The binder covered a leucine-rich helix of an endonuclease from Rhizobiaceae, together with the strands and loops on either side. All structures and binding outcomes described here were predicted from models of the two proteins together, and none was measured.

Target sequence: MTLEKLSSPQSGTLGELLTVAKLNTLGLAAYISPEGAPGHDVIVVVGGQPKSIEVKTRQFLRRPTEITRWPVEMHKKGDADFFIFIELDLRTMAPTFYVLTNEQARAVHRNYEGGGNCYPPEVRKQIRPNDFSVLGSSIAVLES

Starting binder, a 63-residue minibinder: MRRRREEYTEEDLERVVRRIRGADDPIQALIRAIVEILRDEDPDGRVSPYAIRFASLLIRLIF

Folding the sequences together gives this model.
């Protein structure tokens, strides 16, 4: 059975909800940002402090290489503390998470008129898939 | 013919939570439930505010 692609709003919202669910499985309190809060898709509590996450989701039907970019804008200030890029496998509904600090996302971000992109090969140089360690030392306990 | 769900009751939520917790793979069951909820507004590809609220409450109750 072949799944239909989700619309951009649907896939974006799904990515945010899956992010919250995944962070909860790691023992982190997380929730979708209230409507009207600028520039922040998900809030996660790390070290007793709320941190913002911007989530960008792209979907594929057969191979992850169908995803060629995550469109993302970055500004001089007010950007999220972390960026999560998601590859969503529509056959299994299994997400793959790439979790970057703001600094890591800036390092791979390429500008173009009025916007920008982060490209999967460059993102993969910064972080391994499903590696949440940038959220802090509390995640490092997964080794134990 | 009505496709949009504008009311998600506490009973609906509890029923879905029990189903997910009773599934052989609760995480996969949760993902499927969220996808079903999000497709409530399929004709235009929009996402209902009530669907978002319901999915968020579901996640909170599971974890």
């Amino acid at each position: 059975m072949t799944l239909e692609k989700l619309s951009s709003p649907q896939s974006g919202t799904l990515g945010e909800l899956l992010t919250v669910a995944k962070l909860n499985t790691l023992g982190l309190a997380a929730y979708i940002s209230p409507e009207g809060a600028p520039g922040h898709d998900v809030i996660v509590v790390v070290g007793g402090q709320p941190k913002s996450i911007e989530v960008k989701t792209r979907q594929f039907l057969r191979r992850p290489t169908e995803i060629t970019r995550w469109p993302v804008e970055m500004h001089k200030k007010g950007d999220a503390d972390f960026f999560i890029f998601i590859e969503l496998d529509l056959r299994t509904m299994a997400p793959t998470f790439y979790v970057l600090t703001n600094e890591q996302a800036r390092a791979v971000h390429r500008n173009y008129e009025g916007g920008g992109n982060c490209y999967p090969p460059e993102v993969r140089k910064q972080i391994r898939p499903n590696d949440f360690s940038v959220l802090g030392s509390s995640i490092a306990v997964l080794e134990s | 013919m009505r496709r949009r769900r504008e009311e998600y009751t506490e009973e609906d939520l509890e029923r879905v939570v029990r189903r997910i917790r009773g599934a052989d793979d609760p995480i996969q069951a949760l993902i499927r439930a969220i996808v079903e909820i999000l497709r409530d507004e399929d004709p235009d590809g929009r996402v209902s505010p009530y669907a978002i609220r319901f999915a968020s409450l579901l996640i909170r109750l599971i974890f």

The binder's second and third helices lay across target Thr13, Leu14, Leu17, Leu18 and Ala21, while the loop between them reached target Ser7, Pro9 and Gln10. Each mutant was made from, and compared with, the best design so far, called the baseline.

The first mutant changed glutamine 28 to glutamate, isoleucine 34 to valine, leucine 38 to methionine and arginine 46 to methionine. In the second helix, Gln28 had hydrogen-bonded to the backbone of target Thr92, Ile34 had touched target Leu14 and Leu17, and Leu38 target Thr13 and Leu14. Arg46, in the loop, had no steady partner. The mutant underperformed in silico and was dropped. It could not be placed reliably on the target, so the cause remained unknown.

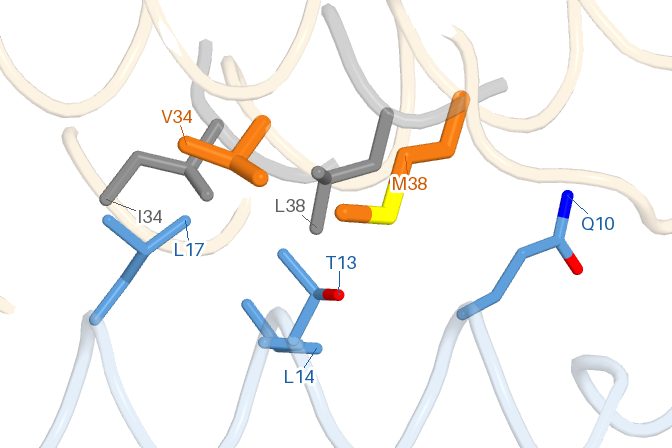
Leucine 38 to methionine and isoleucine 34 to valine are shown near target Leu14 and Leu17, with old side chains gray, new ones orange and target residues blue. Here and below, any dashes link polar atoms that lie close in one sampled model; the description keeps to bonds found in a majority of the models.

Isoleucine 27 to glutamate altered a second-helix residue that had only grazed target Thr25. The modelled interface improved, and this became the baseline. Glu27 lightly touched target Lys22, and binder Ile31 gained contact with target Pro95. An acid near a lysine probably suited this edge better than a scarcely used hydrophobic group.

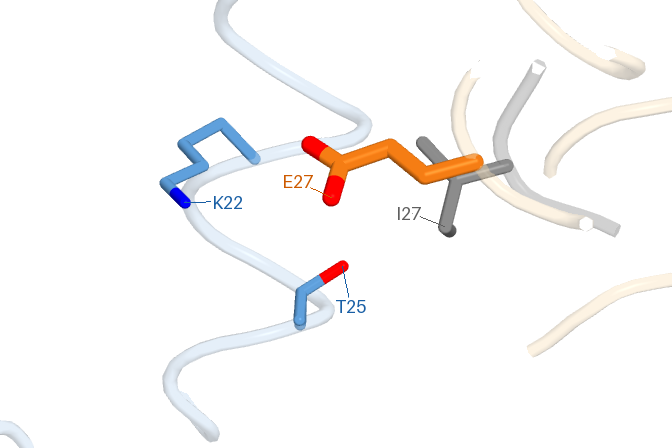
Isoleucine 27 to glutamate is shown with target Lys22 and Thr25.

Glutamine 28 to isoleucine, arginine 32 to glutamate, valine 47 to tyrosine and alanine 55 to tryptophan came together. Gln28 and Arg32 had brushed the target around Thr92, Val47 had rested on target Pro9, Gln10 and Thr13, and Ala55 on target Leu17. This was a far poorer predicted binder and was discarded. No dependable complex emerged. Two aromatic rings may have crowded sites that had held small side chains, but their effects were not isolated.

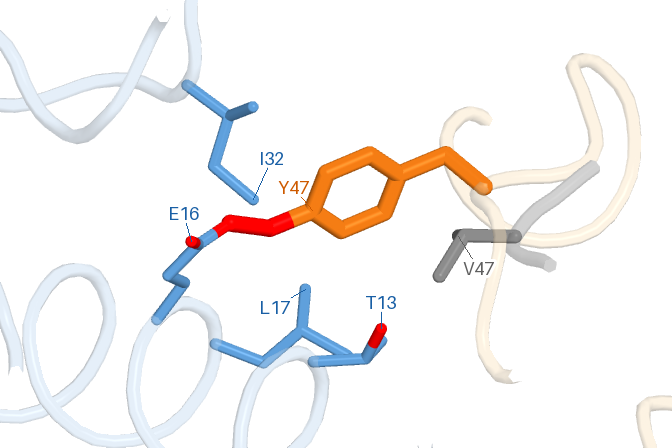
Valine 47 to tyrosine appears near target Thr13, Glu16 and Leu17, with the old binder overlaid on the new pose.

In the third helix, serine 56 to leucine enlarged a residue that had just reached target Leu17 and Ile32. The modelled interaction got weaker, so serine stayed. Leu56 packed against both partners, but binder Phe63 lost target Asn24 and Thr25, suggesting that the added bulk unsettled the end of the helix.

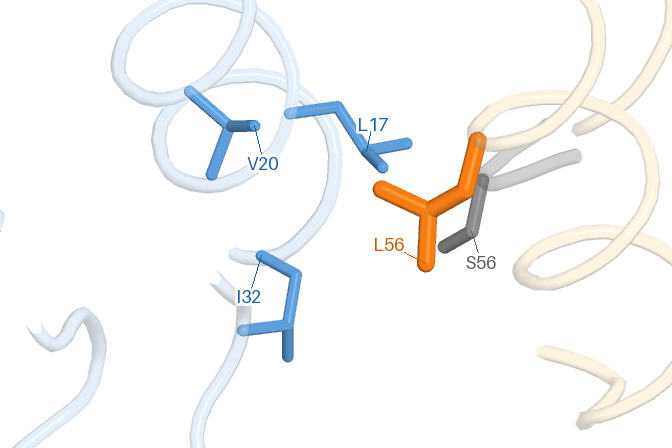
Serine 56 to leucine is shown with target Leu17, Val20 and Ile32.

Isoleucine 31 to phenylalanine changed a second-helix residue lying against target Leu18, Met93 and Pro95. The replacement was predicted to be beneficial and was kept. The ring met target Leu18, Ala21, Lys22 and Pro95, and binder Glu27 gained a hydrogen bond to target Thr25. Although some packing elsewhere was lost, the larger nonpolar side chain probably filled this site better.

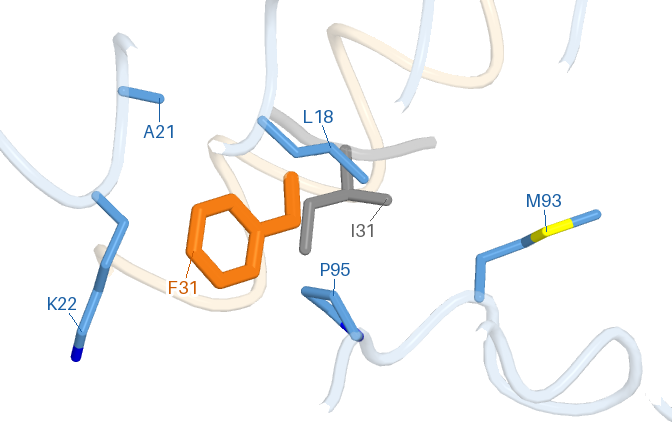
Isoleucine 31 to phenylalanine appears among target Leu18, Ala21, Lys22, Met93 and Pro95.

Isoleucine 52 to lysine was paired with alanine 55 to glycine, at third-helix positions that had contacted target Thr13 and Leu17, respectively. The pair outperformed the baseline in silico and was carried forward. Lys52 kept target Thr13 and added a salt bridge to target Glu16, whereas Gly55 hardly reached target Leu17. Binder Phe31 gained target Leu14, Leu88 and Leu90, though Glu27 lost its hydrogen bond. The salt bridge plausibly helped, but neither replacement was tested alone.

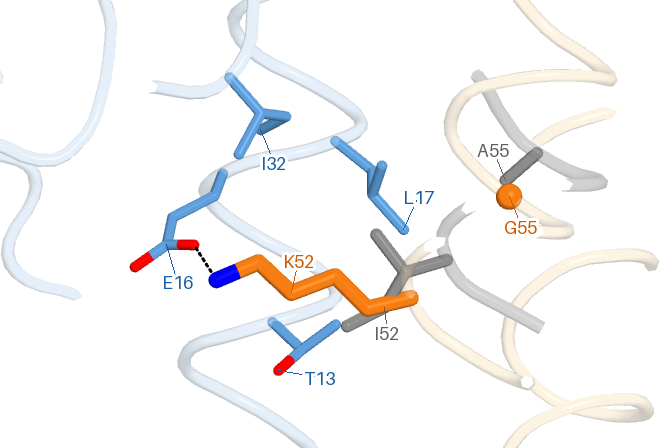
Isoleucine 52 to lysine and alanine 55 to glycine are shown with target Thr13, Glu16 and Leu17.

The next mutant combined isoleucine 34 to leucine, glycine 55 to leucine, leucine 57 to arginine and isoleucine 59 to valine. Ile34 had covered target Leu14 and Leu17, Gly55 had skimmed target Leu17, and Ile59 had met target Leu17 and Ala21. Leu57 had no lasting contact. The modelled interface improved greatly, and all four entered the baseline. Leu34 added target Leu18, Leu55 settled against target Leu17, and Val59 added target Val20, while Arg57 stayed free. Closer nonpolar packing along the target helix was the likely shared benefit.

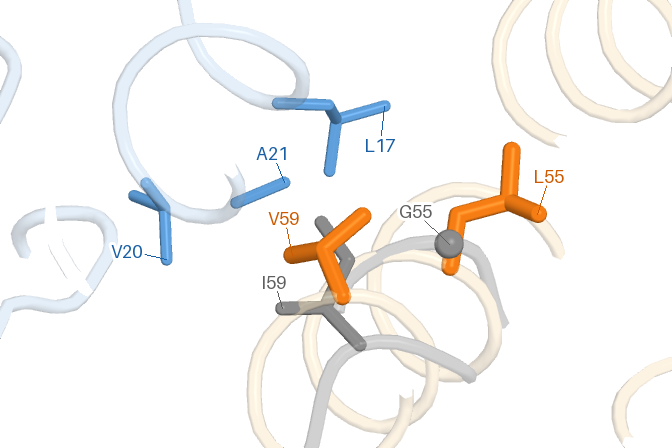
Isoleucine 59 to valine and glycine 55 to leucine appear beside target Leu17, Val20 and Ala21.

Phenylalanine 31 to tryptophan enlarged a ring that by now sat among target Leu14, Leu18, Leu88, Leu90, Met93, Ala94 and Pro95. The modelled interaction got much weaker, and phenylalanine stayed. Trp31 lacked the contacts with target Leu14, Leu88 and Leu90, presumably because the indole was too large to sit as deeply.

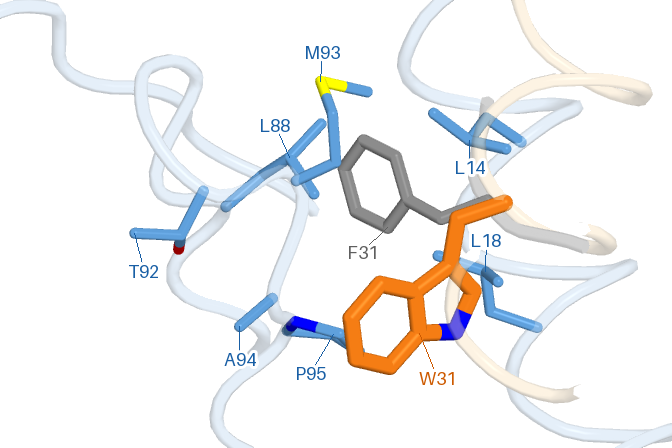
Phenylalanine 31 to tryptophan is shown with target Leu14, Leu18, Leu88 and Met93.

Phenylalanine 31 to tyrosine added only a hydroxyl in that same pocket. It was predicted to be deleterious and was rejected. Tyr31 retained just target Leu18 and Pro95. Burying a hydroxyl without a hydrogen-bond partner is costly, which may have kept the ring from seating fully.

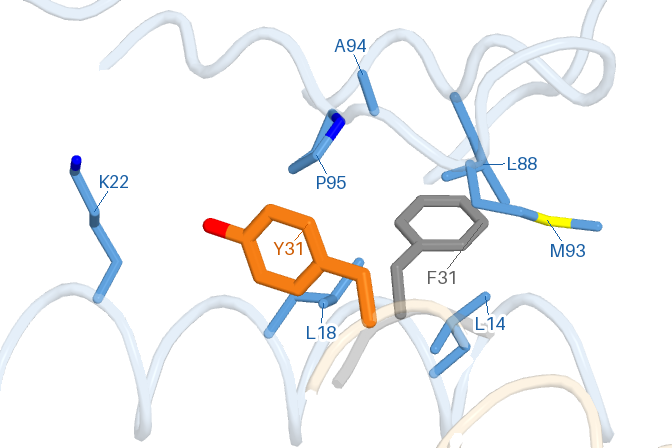
Phenylalanine 31 to tyrosine is shown with target Leu18, Lys22, Leu88 and Pro95.

Proline 49 to arginine and leucine 55 to glycine changed third-helix residues that had, respectively, brushed target Glu35 and pressed against target Leu17. The modelled interface deteriorated sharply, leaving the baseline unchanged. Arg49 found no steady partner, and Gly55 scarcely met target Leu17. Lost packing and glycine's flexibility were plausible causes, although removing the proline could also have mattered.

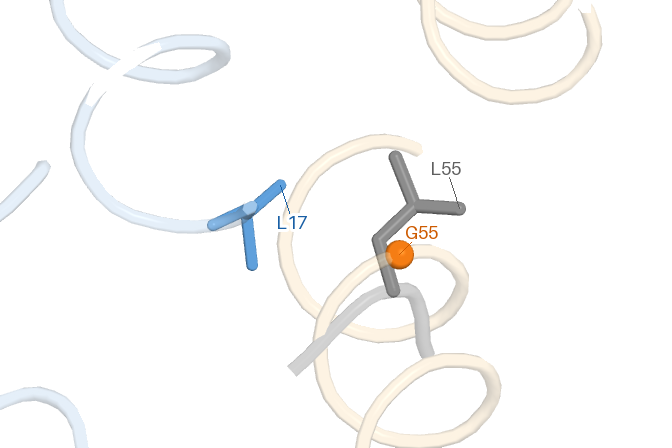
Leucine 55 to glycine appears beside target Leu17.

Further along that helix, arginine 60 to tryptophan replaced a side chain resting on target Tyr31. The result was a poorer predicted binder and was set aside. Trp60 made no steady contact, and binder Lys52 and Val59 lost target Thr13 and Val20, respectively. The rigid ring apparently could not reproduce arginine's flexible reach.

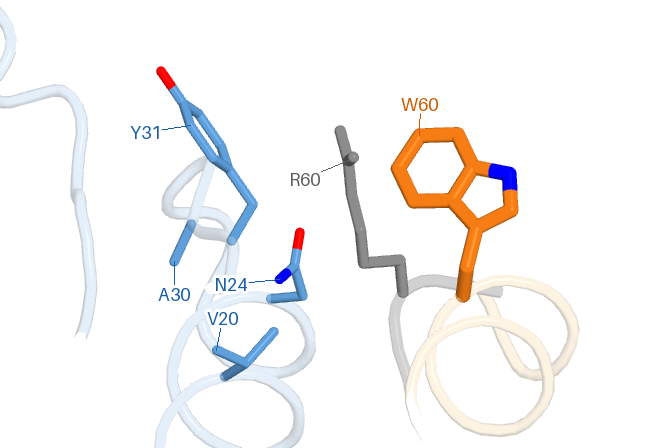
Arginine 60 to tryptophan is shown with target Val20, Asn24 and Tyr31.

Glycine 45 to tyrosine added a side chain where the binder's loop backbone had hydrogen-bonded to target Ser7. The replacement was predicted to be about neutral and was not adopted. Tyr45 lost that bond and only grazed target Pro9, but a new backbone hydrogen bond between binder Glu41 and target Gln10 may have compensated.

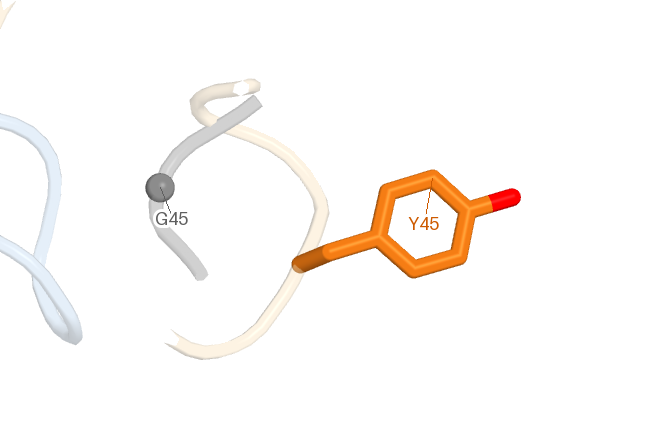
Glycine 45 to tyrosine is shown with the old binder overlaid on the new pose and no target residue close enough to draw.

Arginine 60 to glutamate reversed the charge of the residue lying against target Tyr31. This mutant underperformed in silico, so arginine remained. Like tryptophan, glutamate made no lasting contact, which suggested that the fit of arginine against the aromatic ring was useful.

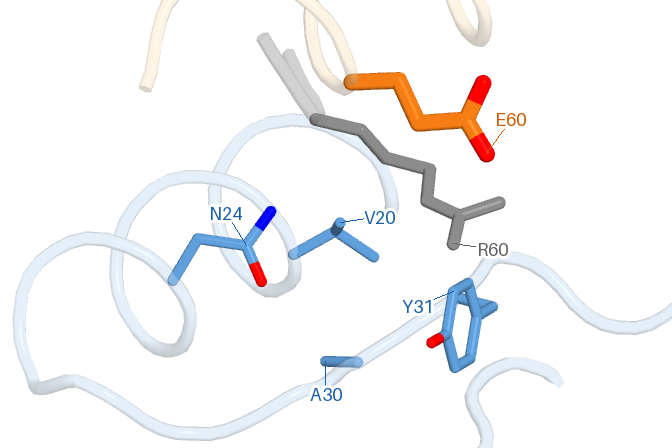
Arginine 60 to glutamate is shown with target Asn24, Ala30 and Tyr31.

Leucine 61 to glutamate changed the neighboring binder residue, which had no steady target partner. The modelled interaction was essentially unchanged, and the baseline stood. Glu61 also stayed off the target, probably explaining why a charge was tolerated.

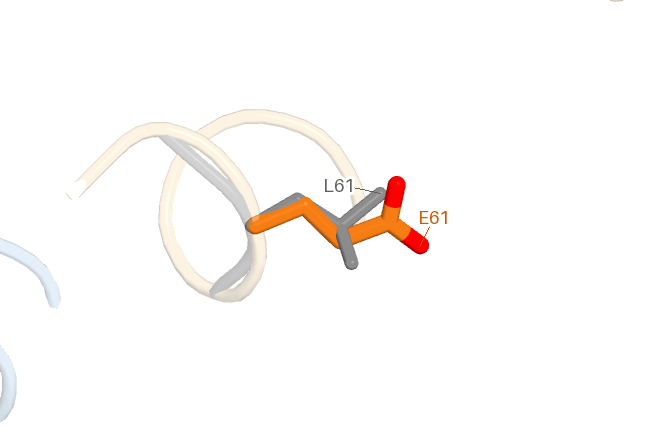
Leucine 61 to glutamate is shown with no target residue near enough to draw.

Leucine 55 to glycine was then combined with serine 56 to arginine. Leu55 had packed against target Leu17, while Ser56 had lightly touched target Leu17 and Ile32. The modelled interface deteriorated, and neither replacement was kept. Arg56 lay against target Ile32, but Gly55 again gave up most of the contact with target Leu17, a likely contributor to the decline.

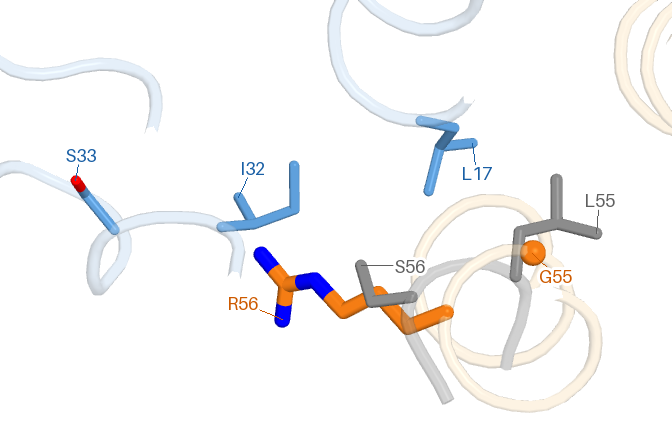
Serine 56 to arginine and leucine 55 to glycine appear near target Leu17, Ile32 and Ser33.

Another mutant carried proline 26 to arginine, lysine 52 to arginine, serine 56 to arginine and isoleucine 62 to valine. Lys52 had engaged target Thr13 and Glu16, and Ser56 had skimmed target Leu17 and Ile32. The other two had no steady partners. The set was predicted to be strongly deleterious and was dropped. Its placement on the target was too uncertain for contacts to explain why.

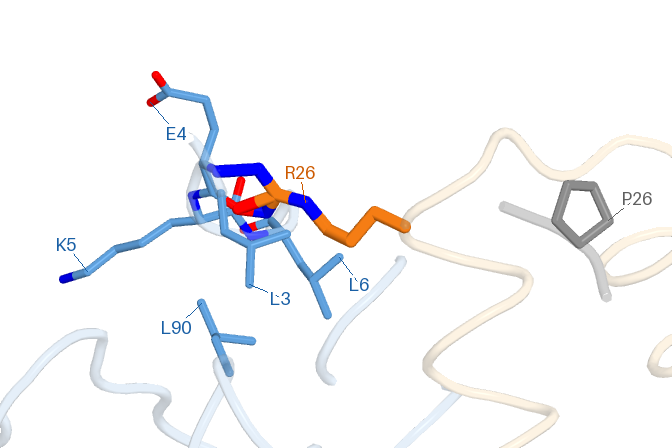
Proline 26 to arginine appears near target Glu4, Leu6 and Leu90, with the old binder overlaid on the new pose.

Leucine 34 to lysine altered the second-helix residue spanning target Leu14, Leu17 and Leu18. The mutant was a much poorer predicted binder, and leucine was retained. No reliable arrangement of the complex was found, probably because a charge could not be buried among these leucines.

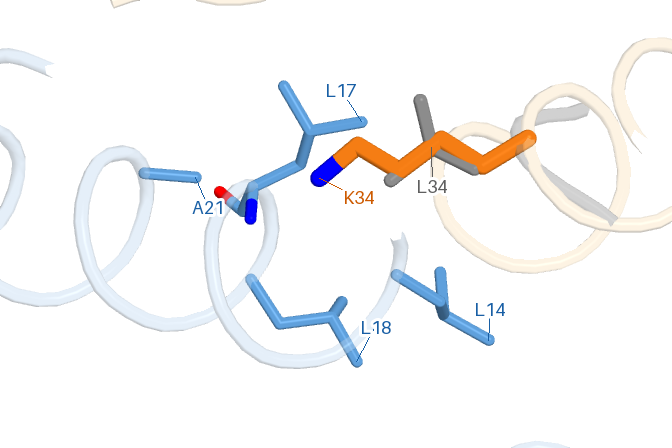
Leucine 34 to lysine is shown with target Leu14, Leu17, Leu18 and Ala21.

Glycine 45 to threonine, lysine 52 to asparagine, leucine 55 to isoleucine and arginine 60 to alanine were made together. On the target, Gly45 had contacted Ser7, Lys52 had met Thr13 and Glu16, Leu55 had covered Leu17, and Arg60 had touched Tyr31. The modelled interaction got far weaker, and the mutant was discarded. Of the four new residues, only Ile55 kept its partner. Several losses around the rim probably added up, though their shares could not be separated.

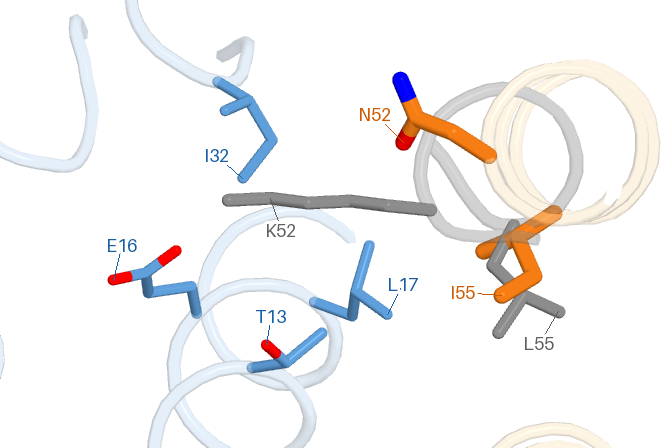
Lysine 52 to asparagine and leucine 55 to isoleucine appear beside target Thr13, Glu16 and Leu17.

Glutamate 7 to aspartate accompanied phenylalanine 31 to methionine, arginine 32 to glutamate and serine 56 to arginine. Glu7, in a binder loop, had no steady contact, and Phe31 had filled its nonpolar pocket. Arg32 had grazed target Met93, and Ser56 target Leu17 and Ile32. The combination underperformed in silico and was not kept. Glu32 and Arg56 packed against target Met93 and Ile32, respectively, but Met31 missed target Leu14, Leu90 and Pro95, and binder Lys52 lost its salt bridge. Those losses may have outweighed the gains.

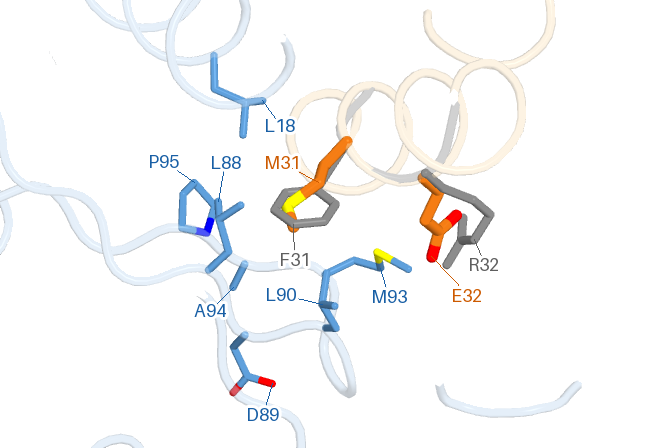
Phenylalanine 31 to methionine and arginine 32 to glutamate are shown with target Leu18, Leu88 and Met93.

The best design overall therefore differed from the start in carrying Glu27, Phe31, Leu34, Lys52, Leu55, Arg57 and Val59. It was a far better predicted binder than the starting design, and its interface was modelled with confidence.

Final sequence: MRRRREEYTEEDLERVVRRIRGADDPEQALFRALVEILRDEDPDGRVSPYAKRFLSRLVRLIF

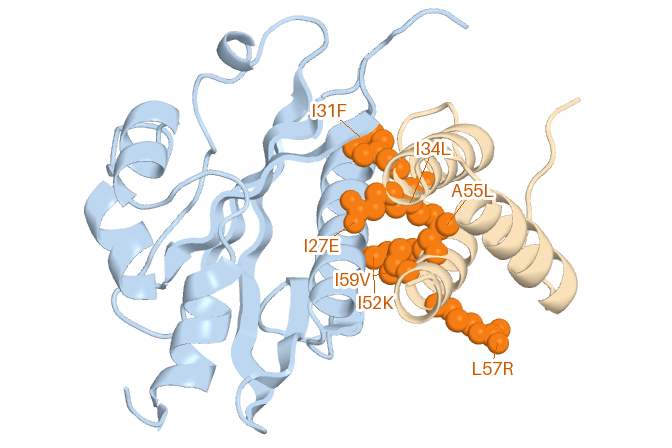
The whole final complex is shown with the target pale blue, the binder pale orange and side chains that differ from the start as orange spheres.

The predictions favored a closely fitted nonpolar center. Binder position 31 did best with phenylalanine, lodged between target Leu14 and Leu18 and the target segment from Leu88 to Pro95. Aliphatic side chains at binder positions 34, 55 and 59, introduced as a group, covered the target helix around Leu17. At the rim, the favored design paired an acid at 27 with target Lys22, a lysine at 52 with target Glu16 and an arginine at 60 with target Tyr31. Binder positions 45 and 61 each tolerated the single replacement tried alone there. The predictions argued against tryptophan or tyrosine at 31, lysine at 34, leucine at 56 and giving up arginine at 60, and, less directly, against trading leucine at 55 for glycine.